# Mutating a nanobody against a Microbacteriaceae glyoxalase-family protein

The target is a glyoxalase/bleomycin resistance protein/dioxygenase from Microbacteriaceae.

Target sequence: MVNSLFVNLPIANLKNSVEFFTGLGFTFNPQFTDEQSTCMIVNDNIFIMLLEHAKFESFIEKKIAPKDTAEAIFGLSCDSAEDVRTLCEKAFSLGARKVNEPEDIGFMFSWGFEDLDGHLWDVFWMNPDHILD

Starting nanobody, numbered sequentially along the chain: QVQLQESGGGLVQPGGSLRLSCAASGSLSSINVMGWYRQTPGNQRELVATIASTGYTYYADSLKGRFTISRENAENTVYLQMNSLKPEDTAIYYCKYADIYAGQVRYSYWGQGTQVTVSS

Modelled complex:
């Protein structure tokens, strides 16, 4: 039975990434931290491994995707529209790139950012009392 | 590309009613939200009401039940019935269409706006 998800992401500089994600309110598991990598805790069962390029490449025979390409978008749900704004605005102040505009449609609020390494993050809140079919 | 055609604005006296309509055409998704936003001079657009393609509605708290949004089965035409209008409701009313993907608005389109003026 699958119990947890670990997503491994290549990053250019561990110190910069740790500072960025710490600024967004994330924490890290020191048991999986060394000079080139760390484990960011999203929740009890979801983790993002941040690996500097040399370490990431040691696990694969493919090239790391260039910053201007995309294969995935990571979605983060928040408890409120205000939390979405706060998270995204903090990301921008820490160097993230703005890639869309905030959208308020009442029962949902959505925004997002591109992080320091070109990874795309959707950030949203959805009113639990309104469910789309 | 989506096109929006708005109608129904105008001048009314306080306490009066207007019905706005907005028809969407073009490359429409089956999962979408349409709605109305308004803008007064010097301010940003504010949400008035939205209705999802599933029929779920949302209203800004400030309207206190004076406005009703509805959606026609003939597809992609949304109406805003505005009753008990007050001078404070004077604004340009914009129709908006938004495609939704799993918690994200991917695309949105604005109409040209229609003026609503409430004055004696």
């Amino acid at each position: 039975m699958v119990n947890s998800l670990f997503v491994n992401l290549p990053i250019a500089n561990l110190k910069n990434s740790v500072e960025f994600f710490t600024g967004l309110g994330f924490t890290f598991n020191p048991q999986f931290t060394d000079e080139q990598s760390t484990c960011m805790i999203v929740n009890d069962n979801i983790f993002i491994m941040l690996l500097e390029h040399a370490k990431f490449e040691s696990f694969i025979e493919k090239k790391i995707a260039p910053k201007d390409t995309a294969e995935a978008i990571f979605g983060l749900s928040c408890d409120s529209a205000e939390d979405v704004r706060t998270l995204c605005e903090k990301a921008f102040s820490l160097g993230a790139r703005k890639v869309n505009e905030p959208e308020d449609i009442g029962f949902m609020f959505s925004w997002g950012f591109e992080d320091l390494d070109g990874h795309l993050w959707d950030v949203f809140w959805m009113n639990p009392d309104h469910i789309l079919d | 590309q989506v096109q929006l055609q708005e109608s129904g604005g105008g001048l009314v006296q306080p306490g009066g009613s207007l019905r706005l309509s907005c028809a969407a055409s073009g490359s429409l998704s089956s999962i979408n939200v349409m709605g109305w936003y308004r803008q007064t001079p010097g301010n940003q657009r504010e949400l008035v009401a939205t209705i999802a393609s599933t029929g779920y509605t949302y209203y800004a708290d400030s309207l206190k039940g004076r406005f009703t949004i509805s959606r026609e089965n003939a597809e992609n035409t949304v109406y805003l019935q505005m009753n008990s209008l007050k001078p404070e409701d004077t604004a340009i009313y914009y129709c908006k269409y938004a495609d939704i993907y799993a918690g994200q608005v991917r695309y949105s389109y604005w109409g040209q706006g229609t003026q609503v003026t409430v004055s004696s």

All structures and effects here come from computation, not from experiment.

## Step 1: Y56F, K96S, I100F

If I introduce Y56F, K96S and I100F, does binding go down?

Prediction: Yes, it drops sharply. In the starting design, our first reference, Tyr56 in CDR2 rests against target His130. In CDR3, Lys96 forms a salt bridge with target Glu103, and Ile100 touches target Ile105, Met108 and Leu132. Serine cannot keep that charge pair, a plausible cost, but the variant has no reliable pose to inspect.

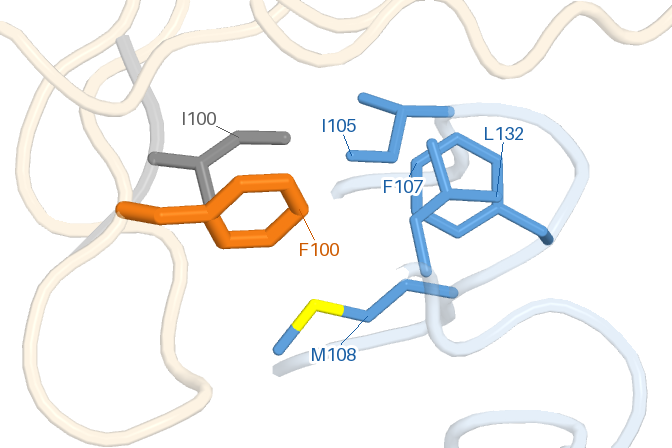
I100F near target Ile105, Phe107, Met108 and Leu132, with the old side chain gray, the new one orange and the target blue. In every panel, a dashed line is a polar contact in that particular model; the description keeps to bonds found in a majority of the models.

## Step 2: Y56K, K96P, I100A

Does the Y56K, K96P, I100A variant weaken or strengthen association with the target?

Prediction: It weakens it greatly, leaving no trustworthy pose. The same three positions give up an aromatic ring, the charge facing target Glu103 and most of a hydrophobic side chain. Proline may also distort the backbone.

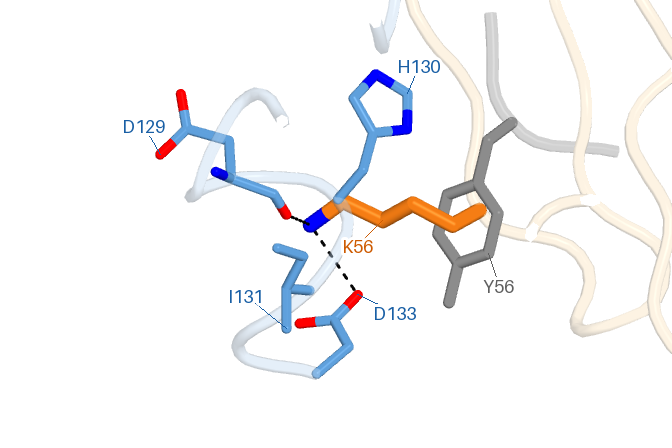
Y56K near target Asp129, His130, Ile131 and Asp133.

## Step 3: Y56W, A98S, S108F

Does the Y56W, A98S, S108F variant lose affinity for the target?

Prediction: Yes, affinity is lost, and the pose is uncertain. In CDR3, Ala98 has no stable contact to lose, but Ser108 hydrogen-bonds to target Glu103, which phenylalanine's side chain cannot do. Tryptophan might also fit poorly beside target His130.

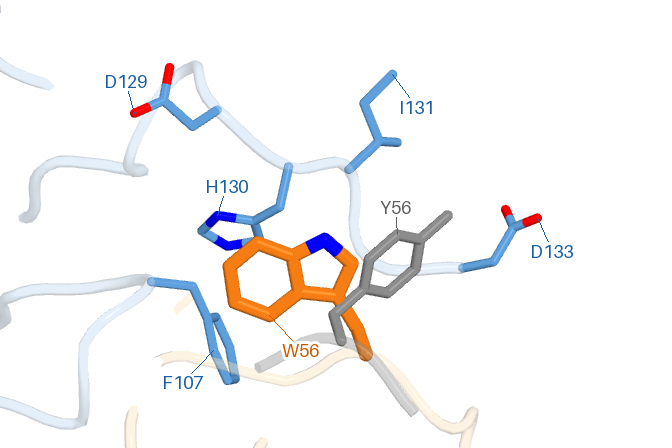
Y56W near target Phe107, Asp129, His130 and Ile131.

## Step 4: T57E, Y58Q, V105L

What is the expected affinity change for T57E, Y58Q and V105L?

Prediction: A large decrease, with no convincing pose. In CDR2, Thr57 makes no lasting contact, while Tyr58 lies against target Gly106. Val105 in CDR3 meets target Glu103 and Ile105. Losing a flat ring over glycine could hurt, as could lengthening the valine.

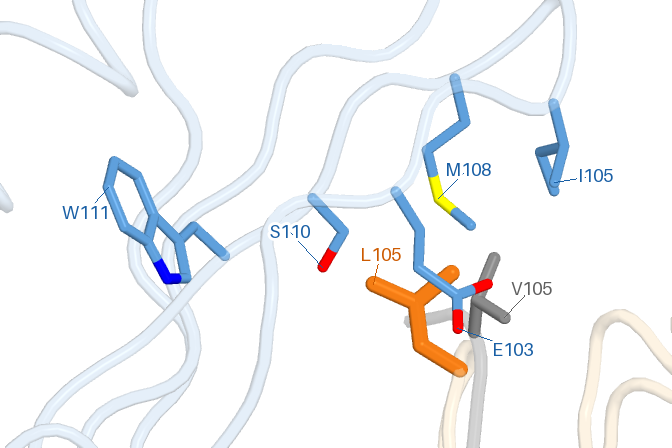
V105L near target Glu103, Ile105, Met108 and Ser110.

## Step 5: V33I, A98L

True or false: V33I with A98L makes the nanobody a weaker binder.

Prediction: True, it becomes weaker. Val33 in CDR1 already touches target Ile105 and Phe107, and both mutations add bulk near this hydrophobic loop. Crowding is possible, though the pose is too uncertain to show it.

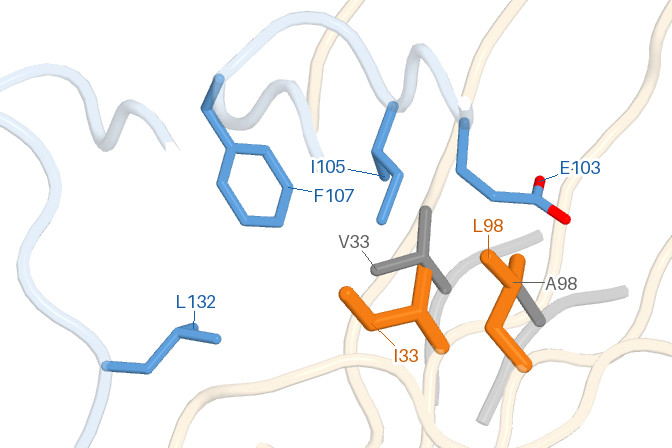
V33I and A98L near target Glu103, Ile105, Phe107 and Leu132.

## Step 6: D99S, Y107H

What happens to binding if we go with D99S and Y107H?

Prediction: It improves, and this becomes the reference. Neither CDR3 position holds a contact before or after. Elsewhere, Arg106 gains a salt bridge to target Asp122, Gln104 a hydrogen bond to the target's Val123 backbone, and Tyr56 a contact with target Asp129. The pair may reshape CDR3, or removing a negative charge may suit this acidic surface.

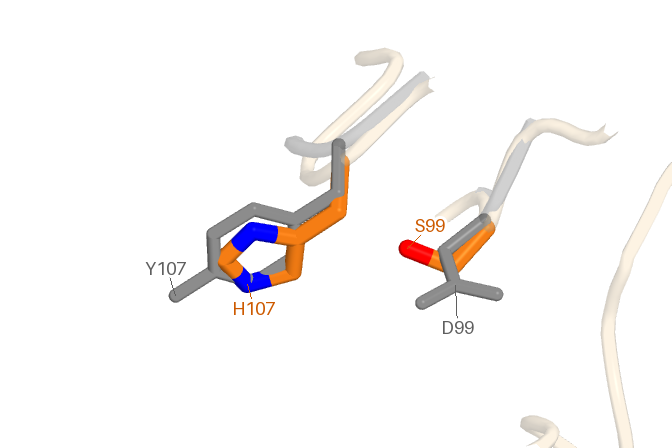
D99S and Y107H, with no target residue close enough to draw.

## Step 7: V33R, Y56P

If I introduce V33R and Y56P, does binding go down?

Prediction: Yes, it falls steeply, and no dependable pose emerges. Arginine puts a long, charged chain where Val33 meets hydrophobic target Ile105 and Phe107. Proline removes the ring that covers target Phe107, Asp129 and His130. Either could be costly.

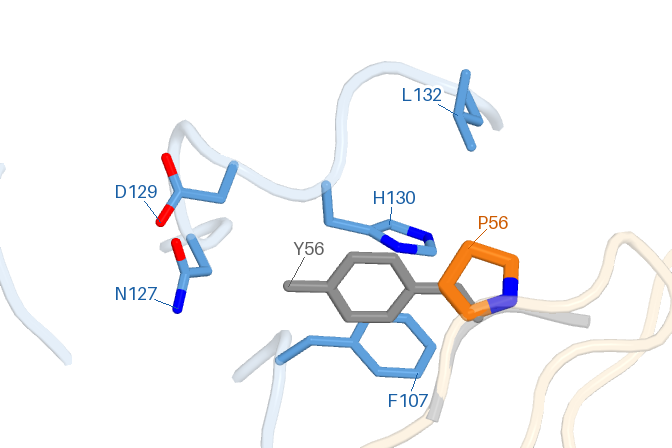
Y56P, laid onto the earlier design's pose, near target Phe107, Asp129 and His130.

## Step 8: Y56H, G103Q, V105R

Does the Y56H, G103Q, V105R variant weaken or strengthen the association?

Prediction: It weakens it severely, and the pose is unresolved. In the reference, Gly103 in CDR3 only grazes the target, while Val105 touches target Glu103 and makes a backbone hydrogen bond to target Ser110. Arginine may not fit there, though the smaller ring at 56 or the glutamine could contribute.

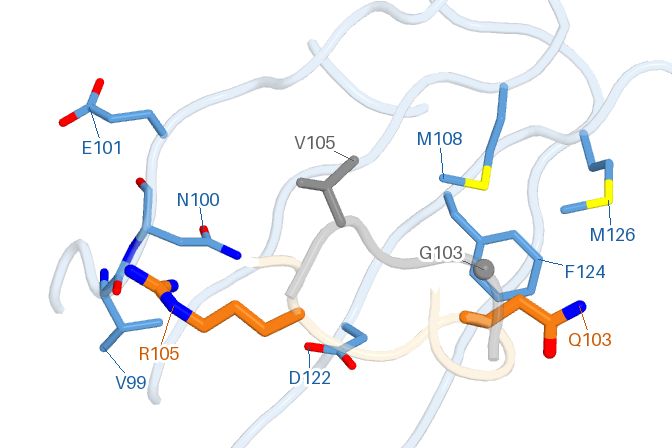
V105R and G103Q, laid onto the earlier design's pose, near target Asn100, Met108, Asp122 and Phe124.

## Step 9: A52V, T54R

Does the A52V, T54R variant lose affinity?

Prediction: Yes, it does. In CDR2, Val52 keeps alanine's contact with target Phe107 and adds target Leu132, while Arg54, like threonine, finds no steady partner. However, Tyr56 loses target Asp129, and Ile100 loses target Ile105 and Met108. The added bulk may nudge neighboring loops out of place.

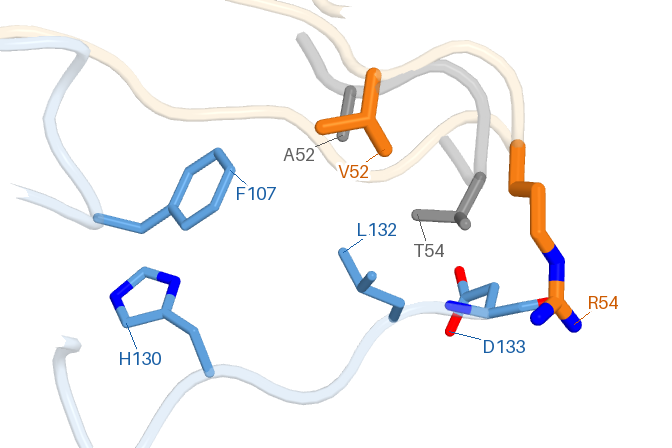
A52V and T54R near target Phe107, His130, Leu132 and Asp133.

## Step 10: V33A

What is the expected affinity change for V33A?

Prediction: An increase, so Ala33 joins the reference. It keeps valine's contact with target Phe107 but gives up target Ile105, and framework Leu47 loses target Asp104. The contacts alone don't explain the gain. Perhaps a smaller side chain relieves crowding, which would fit the losing variants with isoleucine or arginine here.

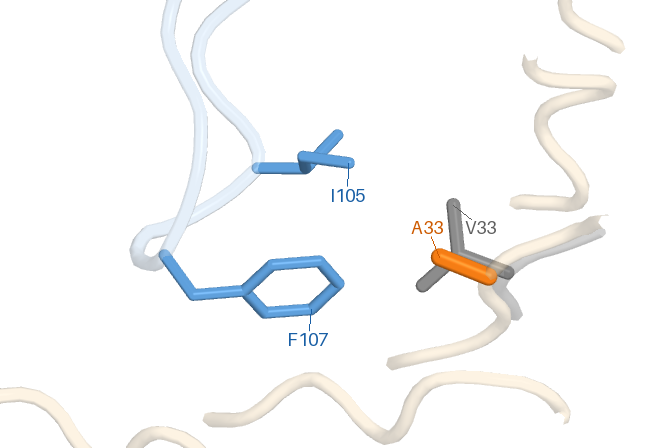
V33A near target Ile105 and Phe107.

## Step 11: Y56F

True or false: Y56F makes the nanobody a weaker binder.

Prediction: False; its binding barely shifts, and Tyr56 stays. Phenylalanine covers the same target Phe107, Asp129 and His130, so the hydroxyl appears dispensable. This also points to K96S or I100F as the likelier trouble in step 1, although the background differs.

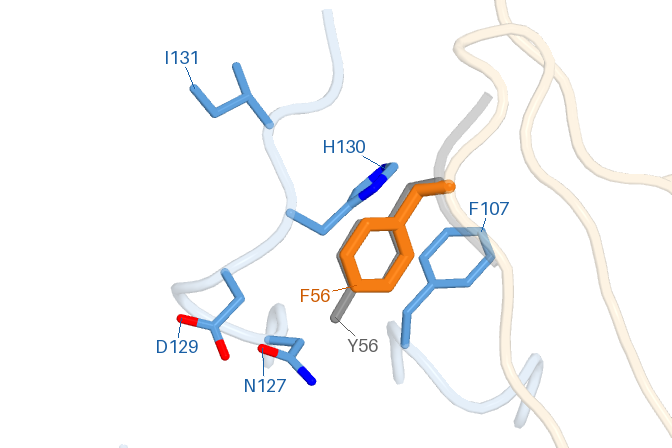
Y56F near target Phe107, Asp129 and His130.

## Step 12: V105A, S108K

What happens to binding if we go with V105A and S108K?

Prediction: Binding gets weaker. Lys108 replaces serine's hydrogen bond to target Glu103 with a salt bridge. Ala105 still touches that glutamate but loses target Ile105 and the backbone bond to target Ser110. Ile100 and Gln104 also shed contacts, suggesting that the new charge pair cannot offset a loosened CDR3.

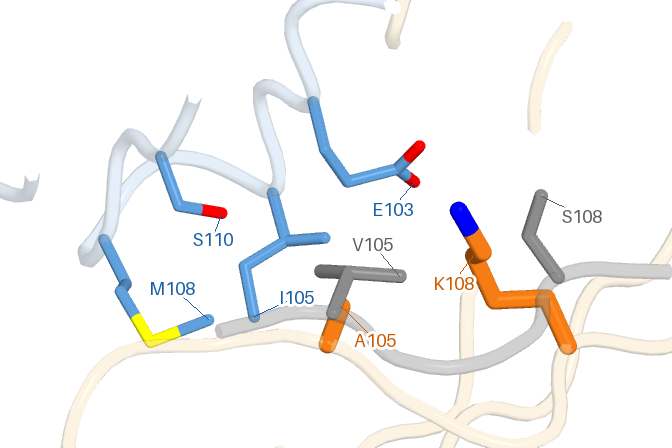
V105A and S108K near target Glu103, Ile105, Met108 and Ser110.

## Step 13: S30R, A98F, G103N

If I introduce S30R, A98F and G103N, does binding go down?

Prediction: No, it goes up, and all three enter the reference. Phe98 presses on target Ile105, and Asn103 on target Phe124 and Met126, which alanine and glycine only brushed. In CDR1, Arg30 comes just within reach of target Asp133, and Ile31 now touches it.

Gln104 gains a hydrogen bond to target Asp122 but loses the one to target Val123, and Ile100 lets go of target Ile105. Fuller coverage of hydrophobic surface may explain the gain, but no single mutation can claim it.

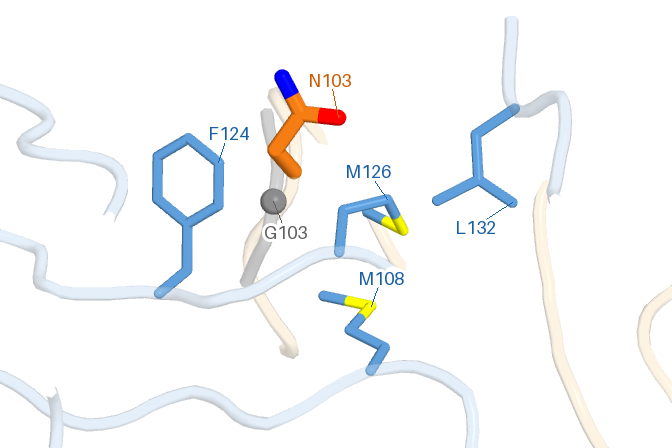
G103N near target Met108, Phe124, Met126 and Leu132.

## Step 14: N103F

Does the N103F variant weaken or strengthen the association?

Prediction: It does neither, so Asn103 remains. Phenylalanine meets the same target Phe124 and Met126. Ile100 regains target Ile105 while Tyr56 loses target Asp129. Extra hydrophobic bulk at 103 seems tolerated but unrewarded.

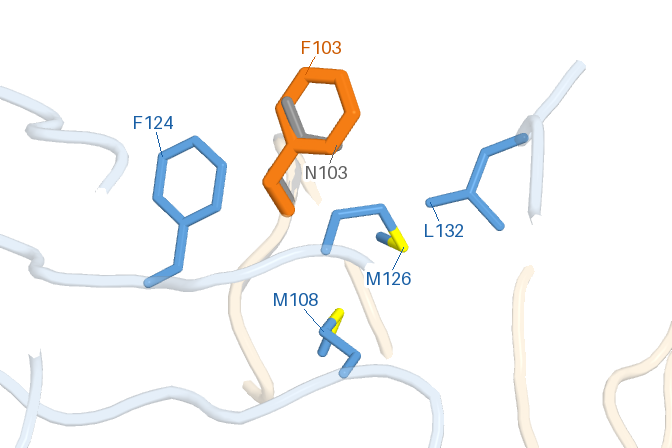
N103F near target Met108, Phe124, Met126 and Leu132.

## Step 15: N103G, V105F

Does the N103G, V105F variant lose affinity?

Prediction: Yes, a great deal. Gly103 gives up the close fit against target Phe124 and Met126, while Phe105 spreads onto target Met108 and Ser110. Tyr56 and Phe98 each gain a contact, but Gln104 loses its hydrogen bonds to target Asp122 and the Trp111 backbone. Earlier references manage with Gly103, so I suspect the large ring displaces Gln104.

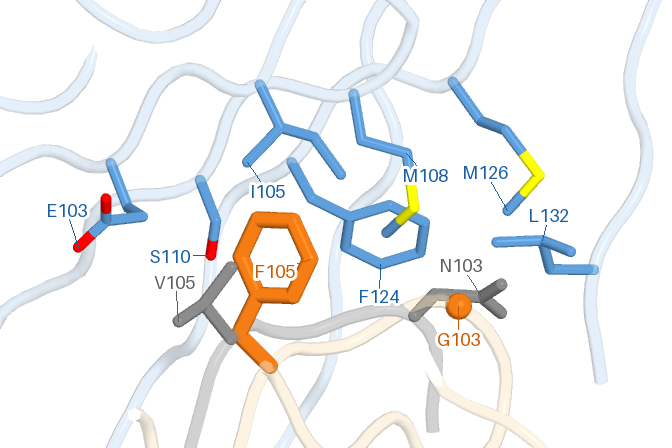
V105F and N103G near target Ile105, Met108, Ser110 and Phe124.

## Step 16: T54S

What is the expected affinity change for T54S?

Prediction: None to speak of, and Thr54 is kept. Threonine skims target His130 and Ile131, and serine skims only His130. A methyl group at the rim of the interface apparently matters little.

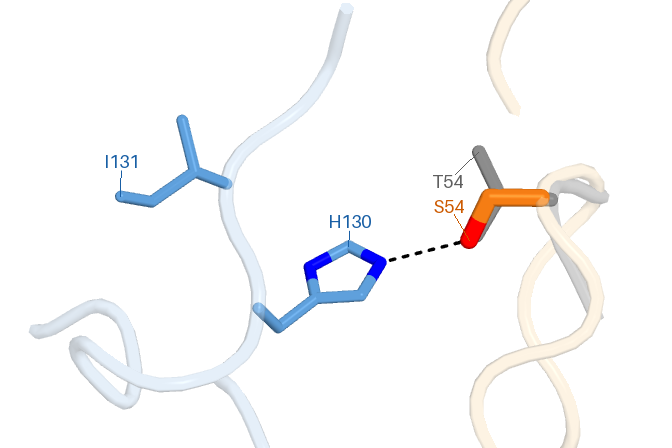
T54S near target His130 and Ile131.

## Step 17: F98Y, Q104W, R106K

True or false: F98Y, Q104W and R106K make the nanobody a weaker binder.

Prediction: True, it becomes much weaker. Tyr98 still touches target Ile105. Trp104 leans on target Ile73 and Asp122 but makes none of glutamine's hydrogen bonds to target Ser110, Trp111 and Asp122. Lys106, though still positive, loses arginine's salt bridge to that aspartate, and Val105 loses its backbone bond to target Ser110. Dismantling this polar network is the likely cause.

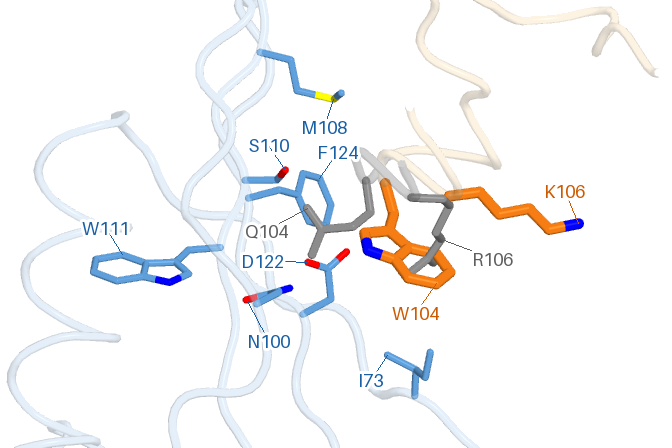
Q104W and R106K near target Ile73, Ser110, Trp111 and Asp122.

## Step 18: A52S, T54V, N103E

What happens to binding if we go with A52S, T54V and N103E?

Prediction: It weakens. Ser52 keeps target Phe107 and adds a hydrogen bond to target His130, while Val54 stays peripheral. Glu103 on the binder holds target Phe124 but loses target Met126. A negative charge may be unwelcome on this hydrophobic patch, though that mutation is not tested alone.

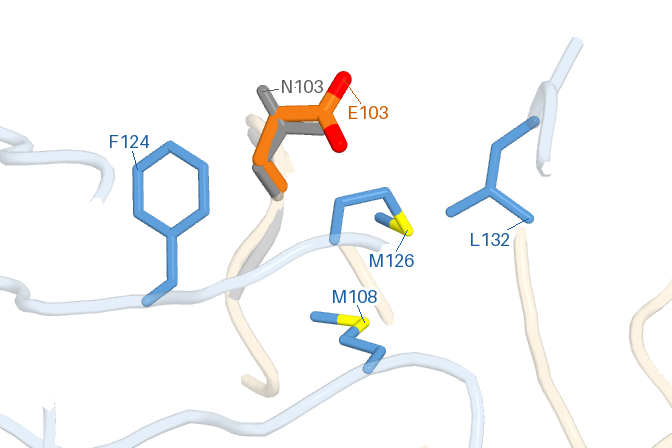
N103E near target Met108, Phe124, Met126 and Leu132.

## What this target wants

The best design is the reference from step 13, carrying S30R, V33A, A98F, D99S, G103N and Y107H. It is predicted to bind far better than the start, with moderate confidence in the modelled interface.

Final sequence: QVQLQESGGGLVQPGGSLRLSCAASGSLSRINAMGWYRQTPGNQRELVATIASTGYTYYADSLKGRFTISRENAENTVYLQMNSLKPEDTAIYYCKYFSIYANQVRHSYWGQGTQVTVSS

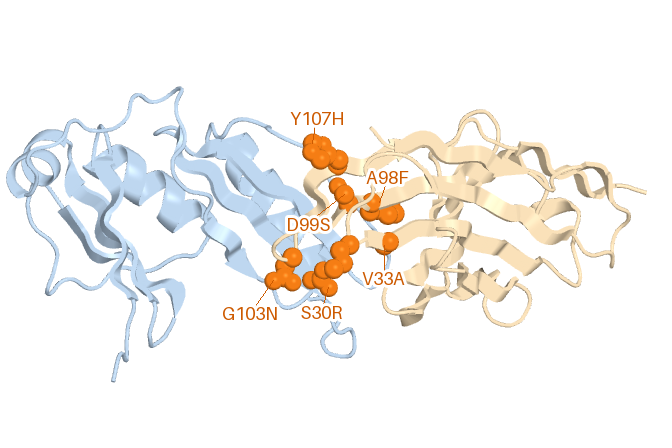
The final complex, with the target pale blue, the binder pale orange and the side chains that differ from the start as orange spheres.

The predictions favor a polar anchor in CDR3. Gln104 hydrogen-bonds to target Ser110, Trp111 and Asp122, Arg106 pairs with that aspartate, and Lys96 and Ser108 hold target Glu103. Between Gln104 and Arg106, valine looks the right size at 105: every variant with a smaller or larger residue there fares worse, though always alongside other mutations.

Around the target's loop from Asp104 to Phe107, the models favor small residues at 33 and 52 and aromatic rings at 56, 58 and 98. Tyr37 and Thr50, both untested, bond to that loop's backbone, and Leu47 rests against it. Ile100 meets target Met108, and either asparagine or phenylalanine at 103 covers target Phe124 and Met126. Ser99 and His107 help as a pair without steady contacts of their own.

The predictions argue against bulk at 33, 104 or 105, and possibly a negative charge at 103. Above all, they discourage trading the anchor's hydrogen bonds and salt bridges for more contact area.